The target was the addiction module protein from Microvirga.

Target sequence: MPDERSPIPDDDIEAEARAMLRETIERSDWYPTLRREERELLIQRDVDRHWHLTIDEARRRLLQGIRQSRGG

Starting antibody Fv, with each chain numbered sequentially: VH: QVQLVQSGAEVKKPGSSVKVSCKASGYTDEWDTYNWVRQAPGQGLEYLGIIILKSGPTNYNEKFKGRVTITADKSTSTAYMELSSLRSEDTAVYYCARKLKSEDNPYNIDFVWGQGTMVTVSS VL: DVVMTQSPLSLPVTLGQPASISCRSSQSLLDDDGNNWLYWFQQRPGQSPRRLIYQASNRDSGVPDRFSGSGSGTDFTLKISRVEAEDVGVYYCMQLLLLPRTFGQGTKLEIK

In silico complex, binder last:
Amino acid sequence: MPDERSPIPDDDIEAEARAMLRETIERSDWYPTLRREERELLIQRDVDRHWHLTIDEARRRLLQGIRQSRGG
Amino acid sequence: QVQLVQSGAEVKKPGSSVKVSCKASGYTDEWDTYNWVRQAPGQGLEYLGIIILKSGPTNYNEKFKGRVTITADKSTSTAYMELSSLRSEDTAVYYCARKLKSEDNPYNIDFVWGQGTMVTVSS
Amino acid sequence: DVVMTQSPLSLPVTLGQPASISCRSSQSLLDDDGNNWLYWFQQRPGQSPRRLIYQASNRDSGVPDRFSGSGSGTDFTLKISRVEAEDVGVYYCMQLLLLPRTFGQGTKLEIK
Repeated sequence: MPDERSPIPDDDIEAEARAMLRETIERSDWYPTLRREERELLIQRDVDRHWHLTIDEARRRLLQGIRQSRGG
Repeated sequence: QVQLVQSGAEVKKPGSSVKVSCKASGYTDEWDTYNWVRQAPGQGLEYLGIIILKSGPTNYNEKFKGRVTITADKSTSTAYMELSSLRSEDTAVYYCARKLKSEDNPYNIDFVWGQGTMVTVSS
Repeated sequence: DVVMTQSPLSLPVTLGQPASISCRSSQSLLDDDGNNWLYWFQQRPGQSPRRLIYQASNRDSGVPDRFSGSGSGTDFTLKISRVEAEDVGVYYCMQLLLLPRTFGQGTKLEIK
């Protein structure tokens, strides 16, 4: 099995970045007062707008998961 | 206990930009939000926008979209508000406010306010 | 945006007399669980705003019991049962249901 720092697929990085940003918005309670459906739509729109902000952290997290899996 | 200290007063010419800083001291949580509000002389409070410190996503009042930029530096616990294409009607005291949230009561929402920064726009 | 409308905008009051401030929102501030996302703030001359009431009717600790909030949906009231000299300032209602957050125009309370 190659031990490469070859690129993690861009789609995997994007998915992780979106998930991390979603968690951030939820934990910051931007929309605690809205119905679930309305909150979901607004959070999705915010994630679509901002997901690039978390790319570097998402990449690091995925790389860290690979290293922990091997060491573990 | 959190304190917010803002940068000093500014005098600007129309068409220029201003960047106001807001530094938090004391306990801070990376999930906290920073709000920006302004108050023109003798007028009421007007909401500009919000940022989440951890990752920097923003939500702006549409009235100011395109002219206002809110940013944060997590390493220094500092939020910034920049307003461009200044006009005389942008003369106001600019406040930052950080949300305080009770862990026991999600409805008990309060704010810690900075001291305010006077921005005067004149020819 | 939710429009918040206060009345009166100027409120001269004799010391020891009651005061009442109305706040009306352009849409209901009730969430799905029946909670009202309406907050009252006081701004004393030269100071930053200070919260008085959260969720329409809950008085902040340290706020005198002569202050009370009431109302639901779109109509809300802040009452001061006996105005004291330290009550001078501007009172704002603020909604926290939606972004952007919005404020009423403010009610300036003065002693006659």

All structures and outcomes here came from computational prediction, and none from an assay.

The first candidate carried heavy-chain Pro57His, in CDR-H2, and its predicted interface was likely worse than that of its parent, the starting design. Neither could be placed on the target with confidence, so contacts could not explain the loss. The replacement exchanged a compact ring that restrains the backbone for a larger, polar one, and either difference may have mattered. The starting design remained the parent.

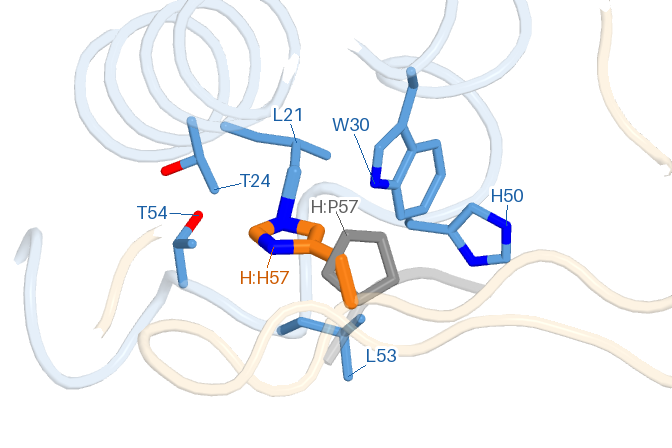
Heavy-chain Pro57His, with the old side chain in gray, the new one in orange, and target residues including Leu21, Trp30, His50 and Leu53 in blue. The close-ups each come from a single predicted structure, whose polar contacts are dashed; the text goes by what most predictions agree on, which may be fewer bonds.

Heavy-chain Lys101His, in CDR-H3, probably left the modelled antibody binding about as tightly as the parent. Its position on the target was still uncertain. Trading a flexible cation for a small, mostly neutral ring made no clear difference, which suggested that the positive charge was dispensable. The parent was kept.

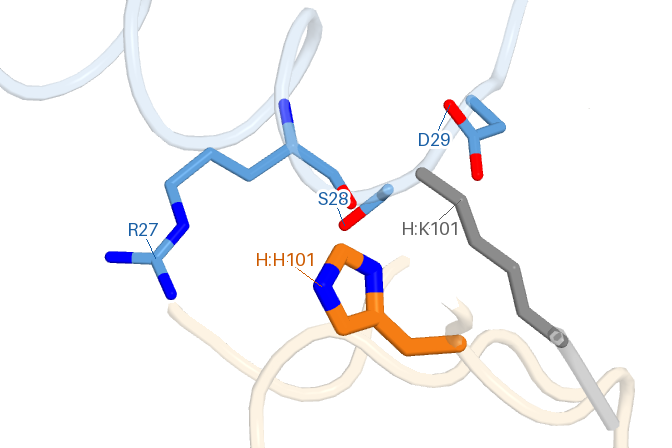
Heavy-chain Lys101His beside target Arg27, Ser28 and Asp29, with the parent laid onto the candidate's pose.

The heavy-chain Pro57Gly replacement was predicted to hurt binding and was set aside. Again there was no reliable pose to interpret. Glycine removes the nonpolar surface of proline and frees the backbone, so excess bulk could not account for the losses with both histidine and glycine. A need for proline's own shape or stiffness would fit both.

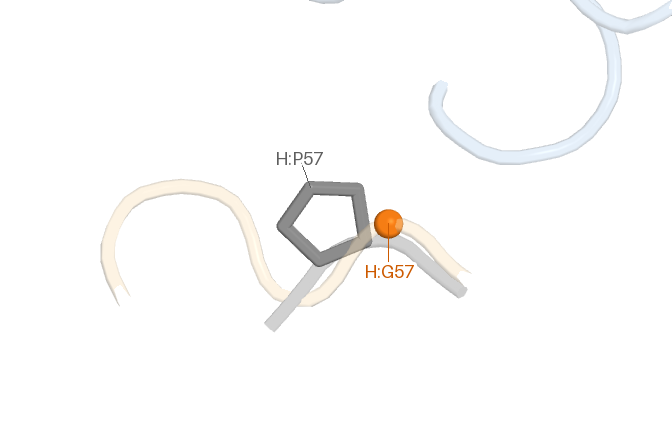
Heavy-chain Pro57Gly, with the parent laid onto the candidate's pose and no target residue near enough to draw.

With heavy-chain Lys54Val, in CDR-H2, the computed interface was likely about equal to the parent's. The docking remained unresolved. A long, charged side chain and a short, branched hydrocarbon served about equally well, implying that this position made few demands in the starting background. The replacement was not carried forward.

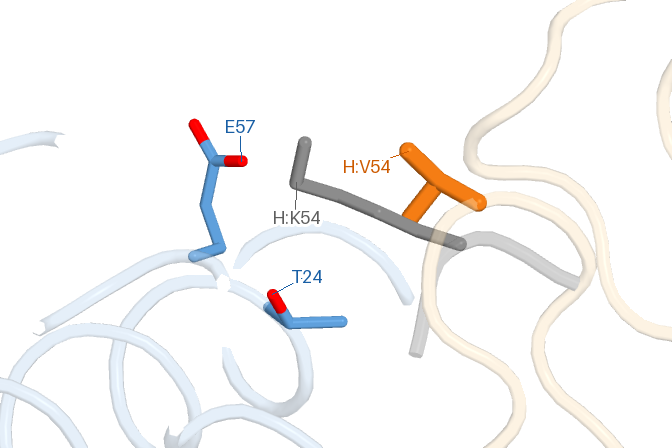
Heavy-chain Lys54Val with target Thr24 and Glu57.

Heavy-chain Thr58Ile, also in CDR-H2, was expected to leave the antibody binding less tightly, and the parent stood. Isoleucine preserves the branching of threonine but is larger and lacks its hydroxyl. The polar group or the smaller size may have been useful, although no contact could be identified without a dependable model of the complex.

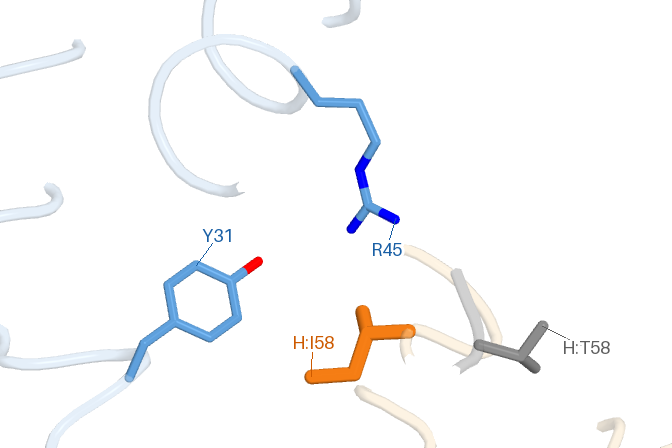
Heavy-chain Thr58Ile with target Tyr31 and Arg45, the parent superimposed on the candidate's pose.

The heavy-chain Pro57Phe replacement weakened predicted binding and was dropped. This candidate also lacked a trustworthy pose. Phenylalanine offers ample nonpolar surface, so hydrophobicity alone seemed insufficient to stand in for proline.

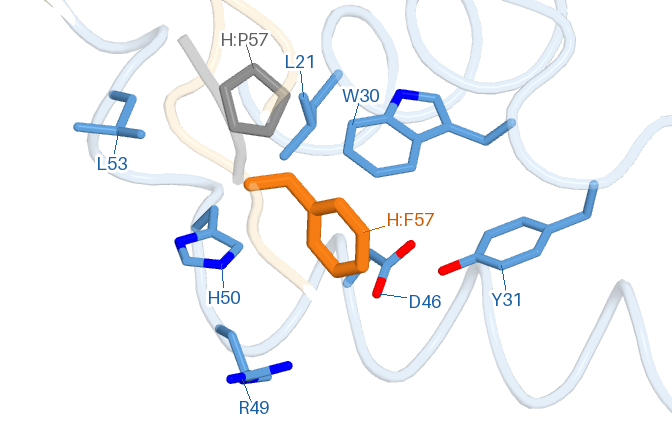
Heavy-chain Pro57Phe among target residues including Leu21, Trp30, Tyr31, His50 and Leu53.

For heavy-chain Thr58Asn, the modelled interface was likely poorer than the parent's, and threonine was retained. The placement was too uncertain to supply a structural reason. Isoleucine had kept the branching next to the backbone without the polarity, and asparagine kept polarity without that branching. Perhaps the loop was best served by a small residue with both.

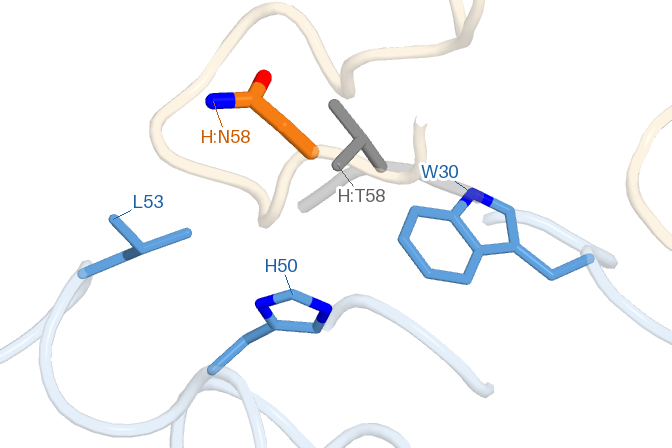
Heavy-chain Thr58Asn with target Trp30, His50 and Leu53.

Heavy-chain Trp31Tyr, in CDR-H1, probably tightened binding in the prediction, and this candidate became the parent. The antibody now took up a well-defined position on the target. Heavy-chain Tyr31 lay against Thr24 and Arg27 at the end of a target helix, formed a hydrogen bond with that arginine, and made a backbone hydrogen bond to target Ser28. Tyrosine keeps an aromatic face while being smaller than tryptophan, and its hydroxyl can both donate and accept hydrogen bonds. That combination plausibly suited this polar patch, although the tryptophan's contacts were unavailable for comparison.

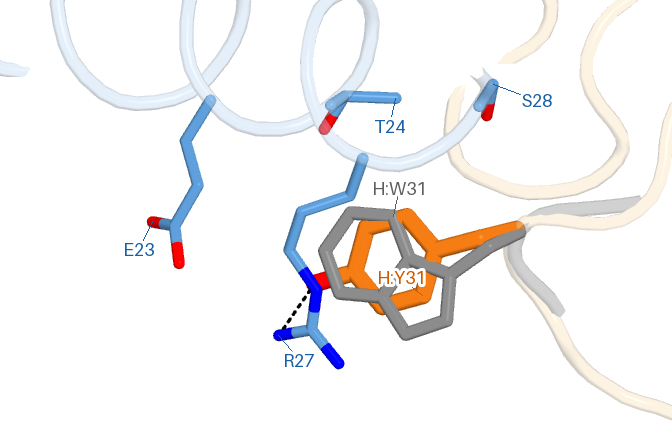
Heavy-chain Trp31Tyr beside target Glu23, Thr24, Arg27 and Ser28.

The heavy-chain Ile52Asp replacement, in CDR-H2, was predicted to hurt binding severely and was rejected. In the parent, the isoleucine nestled among target Thr24, Ile25, Ser28 and Trp30, where the helix gave way to a loop. With aspartate, the complex could no longer be modelled confidently. A carboxylate is costly to remove from water, and the nonpolar side chains of target Ile25 and Trp30 would presumably have offered it little in return.

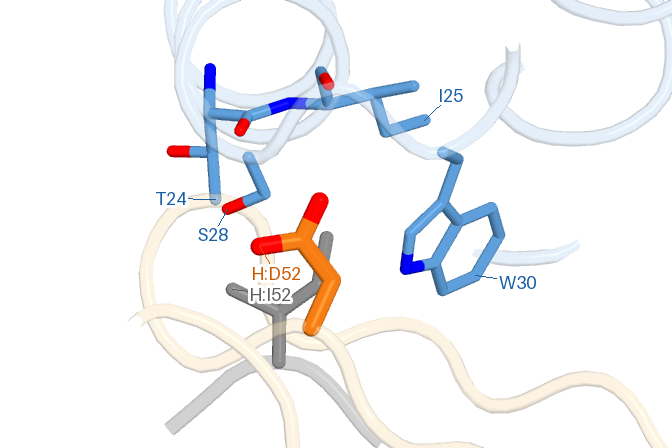
Heavy-chain Ile52Asp laid onto the parent's pose, with target Thr24, Ile25, Ser28 and Trp30.

The computed interface for heavy-chain Pro57Val was likely worse than the parent's, so proline stayed. This time the parent showed where the proline sat, against target Leu21, His50 and Leu53, whereas the valine candidate had no settled placement. Valine is nonpolar and close to proline in size, yet it fell short, as histidine, glycine and phenylalanine had in the starting background. A reasonable inference was that the closed ring both fitted this helical surface and held CDR-H2 in a suitable shape.

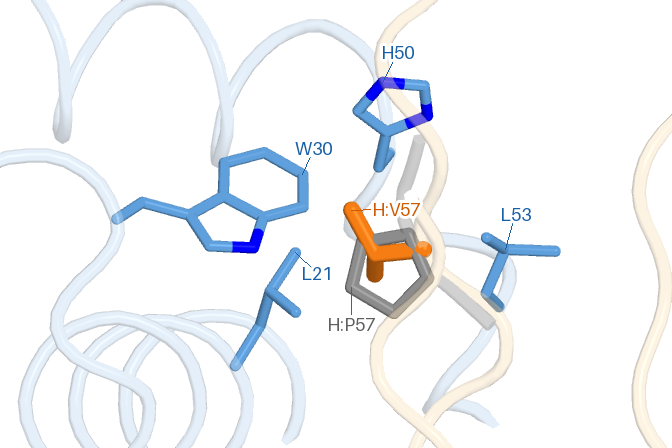
Heavy-chain Pro57Val with target Leu21, Trp30, His50 and Leu53.

Heavy-chain Lys99Gly, in CDR-H3, was expected to leave the antibody binding more tightly, and it joined Trp31Tyr in the new parent. The lysine had formed hydrogen bonds to the backbone of target Ser28 and Asp29, while glycine only grazed Asp29. The gains appeared nearby: heavy-chain Thr33 now rested against target Asp29 and hydrogen-bonded to it, and heavy-chain Lys101 gained a hydrogen bond to the backbone of target Glu26. In exchange, heavy-chain Tyr31 lost its backbone bond to target Ser28, and heavy-chain Lys101 lost its salt bridge with target Asp29. Removing a long side chain may have let the target loop settle into a better fit, worth more than the polar contacts given up.

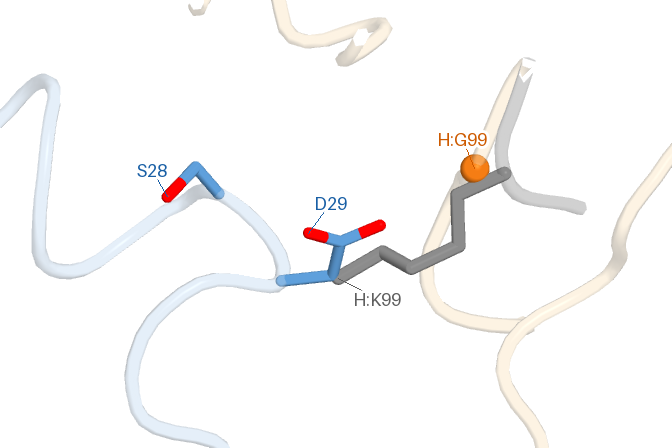
Heavy-chain Lys99Gly beside target Ser28 and Asp29.

The heavy-chain Lys101Trp replacement helped predicted binding and was carried into the parent as well. The lysine had lain against target Ser28 and Asp29, with hydrogen bonds to the backbone of Glu26 and Ser28. Tryptophan gave up those bonds but spread across target Arg27, Ser28, Asp29 and Pro32. The light chain adjusted too: light-chain Trp37 gained a hydrogen bond to target Thr33, light-chain Leu98 met target Leu34, and light-chain Asp32 shifted its packing from target Arg36 to Arg35. The broad indole probably covered the loop better than a thin aliphatic chain could. Histidine's lack of effect here might have reflected its smaller ring, though it had been tested in a different parent.

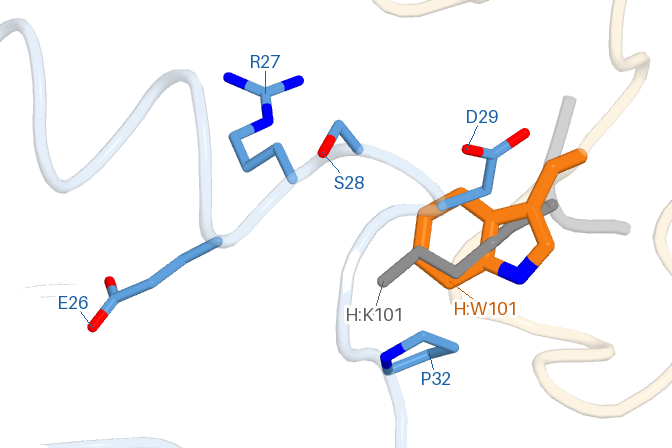
Heavy-chain Lys101Trp with target Glu26, Arg27, Ser28, Asp29 and Pro32.

With light-chain Arg101Ser, in CDR-L3, the predicted interface was likely far worse than the parent's, and the arginine was kept. It had held target Asp29 through both a salt bridge to the side chain and a hydrogen bond to the backbone. The serine candidate yielded no dependable pose. Serine is uncharged and much shorter, so it probably left the target carboxylate at the interface without a countercharge.

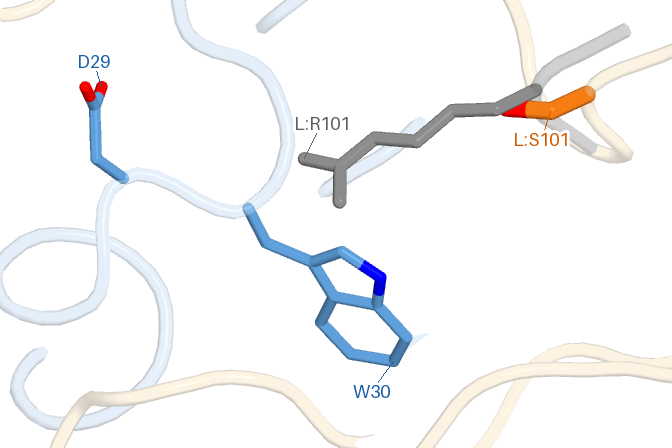
Light-chain Arg101Ser beside target Asp29 and Trp30.

Heavy-chain Glu103Val, in CDR-H3, probably loosened binding in the model and was not adopted. The glutamate had only brushed target Glu26 and Arg27, and valine made no consistent contact. Elsewhere, heavy-chain Trp101 gained a hydrogen bond to the backbone of target Ser28 but lost its packing against Arg27, while heavy-chain Pro106 and Tyr107 both lost theirs against target Thr33. The direct contacts explained little. The cost may instead have come from a change in the shape of CDR-H3 that disturbed these neighbours.

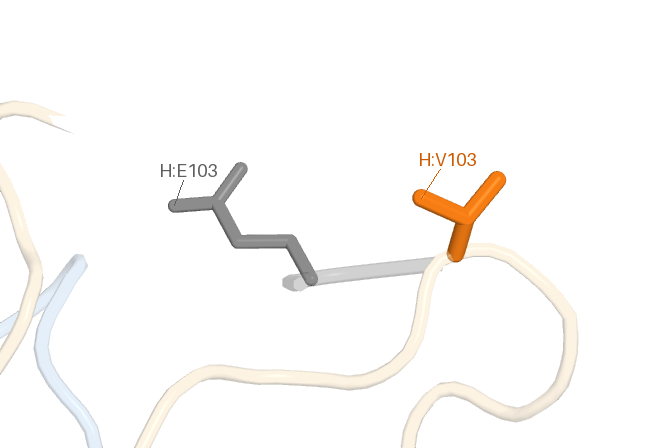
Heavy-chain Glu103Val, with the parent superimposed on the candidate's pose and no target residue within drawing range.

The heavy-chain Ile52Gln replacement did large damage to predicted binding, and the parent was unchanged. Glutamine still reached target Thr24 and Trp30 but lost the isoleucine's contacts with Ile25 and Ser28. Heavy-chain Ser55 gained packing and a hydrogen bond with target Thr24, and heavy-chain Thr33 met target Trp30. However, heavy-chain Pro57, Trp101 and Pro106 lost their packing against target Leu53, Pro32 and Thr33, respectively. Because a neutral amide and a charged aspartate both fared very poorly, the site appeared to need nonpolar bulk of the right shape, beyond the mere absence of charge.

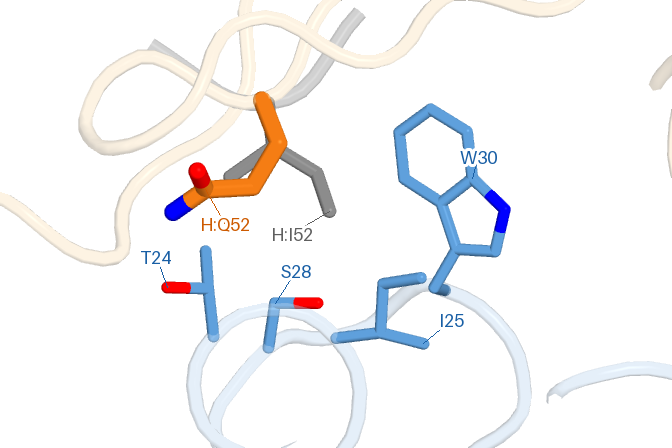
Heavy-chain Ile52Gln with target Thr24, Ile25, Ser28 and Trp30.

The best design of the series combined heavy-chain Trp31Tyr, Lys99Gly and Lys101Trp. It ranked far above the starting design, and its interface was predicted with confidence.

Final sequence: VH: QVQLVQSGAEVKKPGSSVKVSCKASGYTDEYDTYNWVRQAPGQGLEYLGIIILKSGPTNYNEKFKGRVTITADKSTSTAYMELSSLRSEDTAVYYCARGLWSEDNPYNIDFVWGQGTMVTVSS VL: DVVMTQSPLSLPVTLGQPASISCRSSQSLLDDDGNNWLYWFQQRPGQSPRRLIYQASNRDSGVPDRFSGSGSGTDFTLKISRVEAEDVGVYYCMQLLLLPRTFGQGTKLEIK

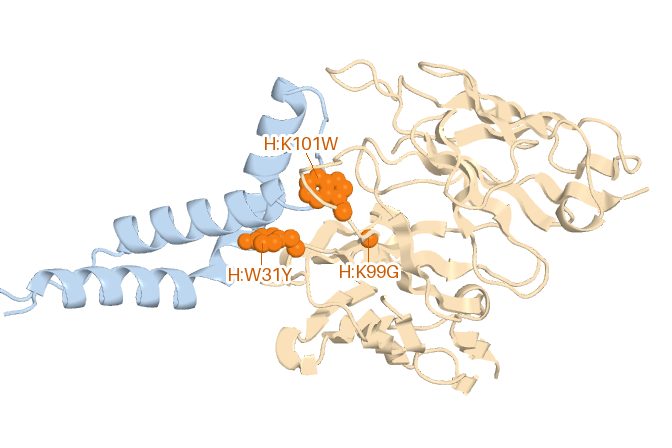
The whole final complex, with the target in pale blue, the antibody in pale orange and the side chains that differ from the start as orange spheres.

Taken together, the predictions favoured a binder that enclosed the target loop from Ser28 to Arg35 and covered the helical surfaces beside it. The largest losses marked two requirements: a branched, nonpolar isoleucine at heavy-chain position 52, against target Ile25 and Trp30, and a long, positively charged arginine at light-chain position 101, paired with target Asp29. Around them, the heavy chain did best with tyrosine at 31 for packing and hydrogen bonding to target Arg27, a rigid proline at 57 against target Leu21, His50 and Leu53, and a broad tryptophan at 101 across the loop. Glycine at heavy-chain 99 was preferred to lysine, apparently for the room it left. Light-chain Trp37 and Leu97 to Leu99 added packing along target Trp30 to Leu34, although these positions were never varied.

The predictions argued against polar residues at heavy-chain 52, against a short, neutral residue at light-chain 101, and against every tested substitute for heavy-chain Pro57. They also favoured keeping heavy-chain Thr58, which bonded to target His50 through its backbone, and heavy-chain Glu103, since even side chains with little direct contact could be costly to replace.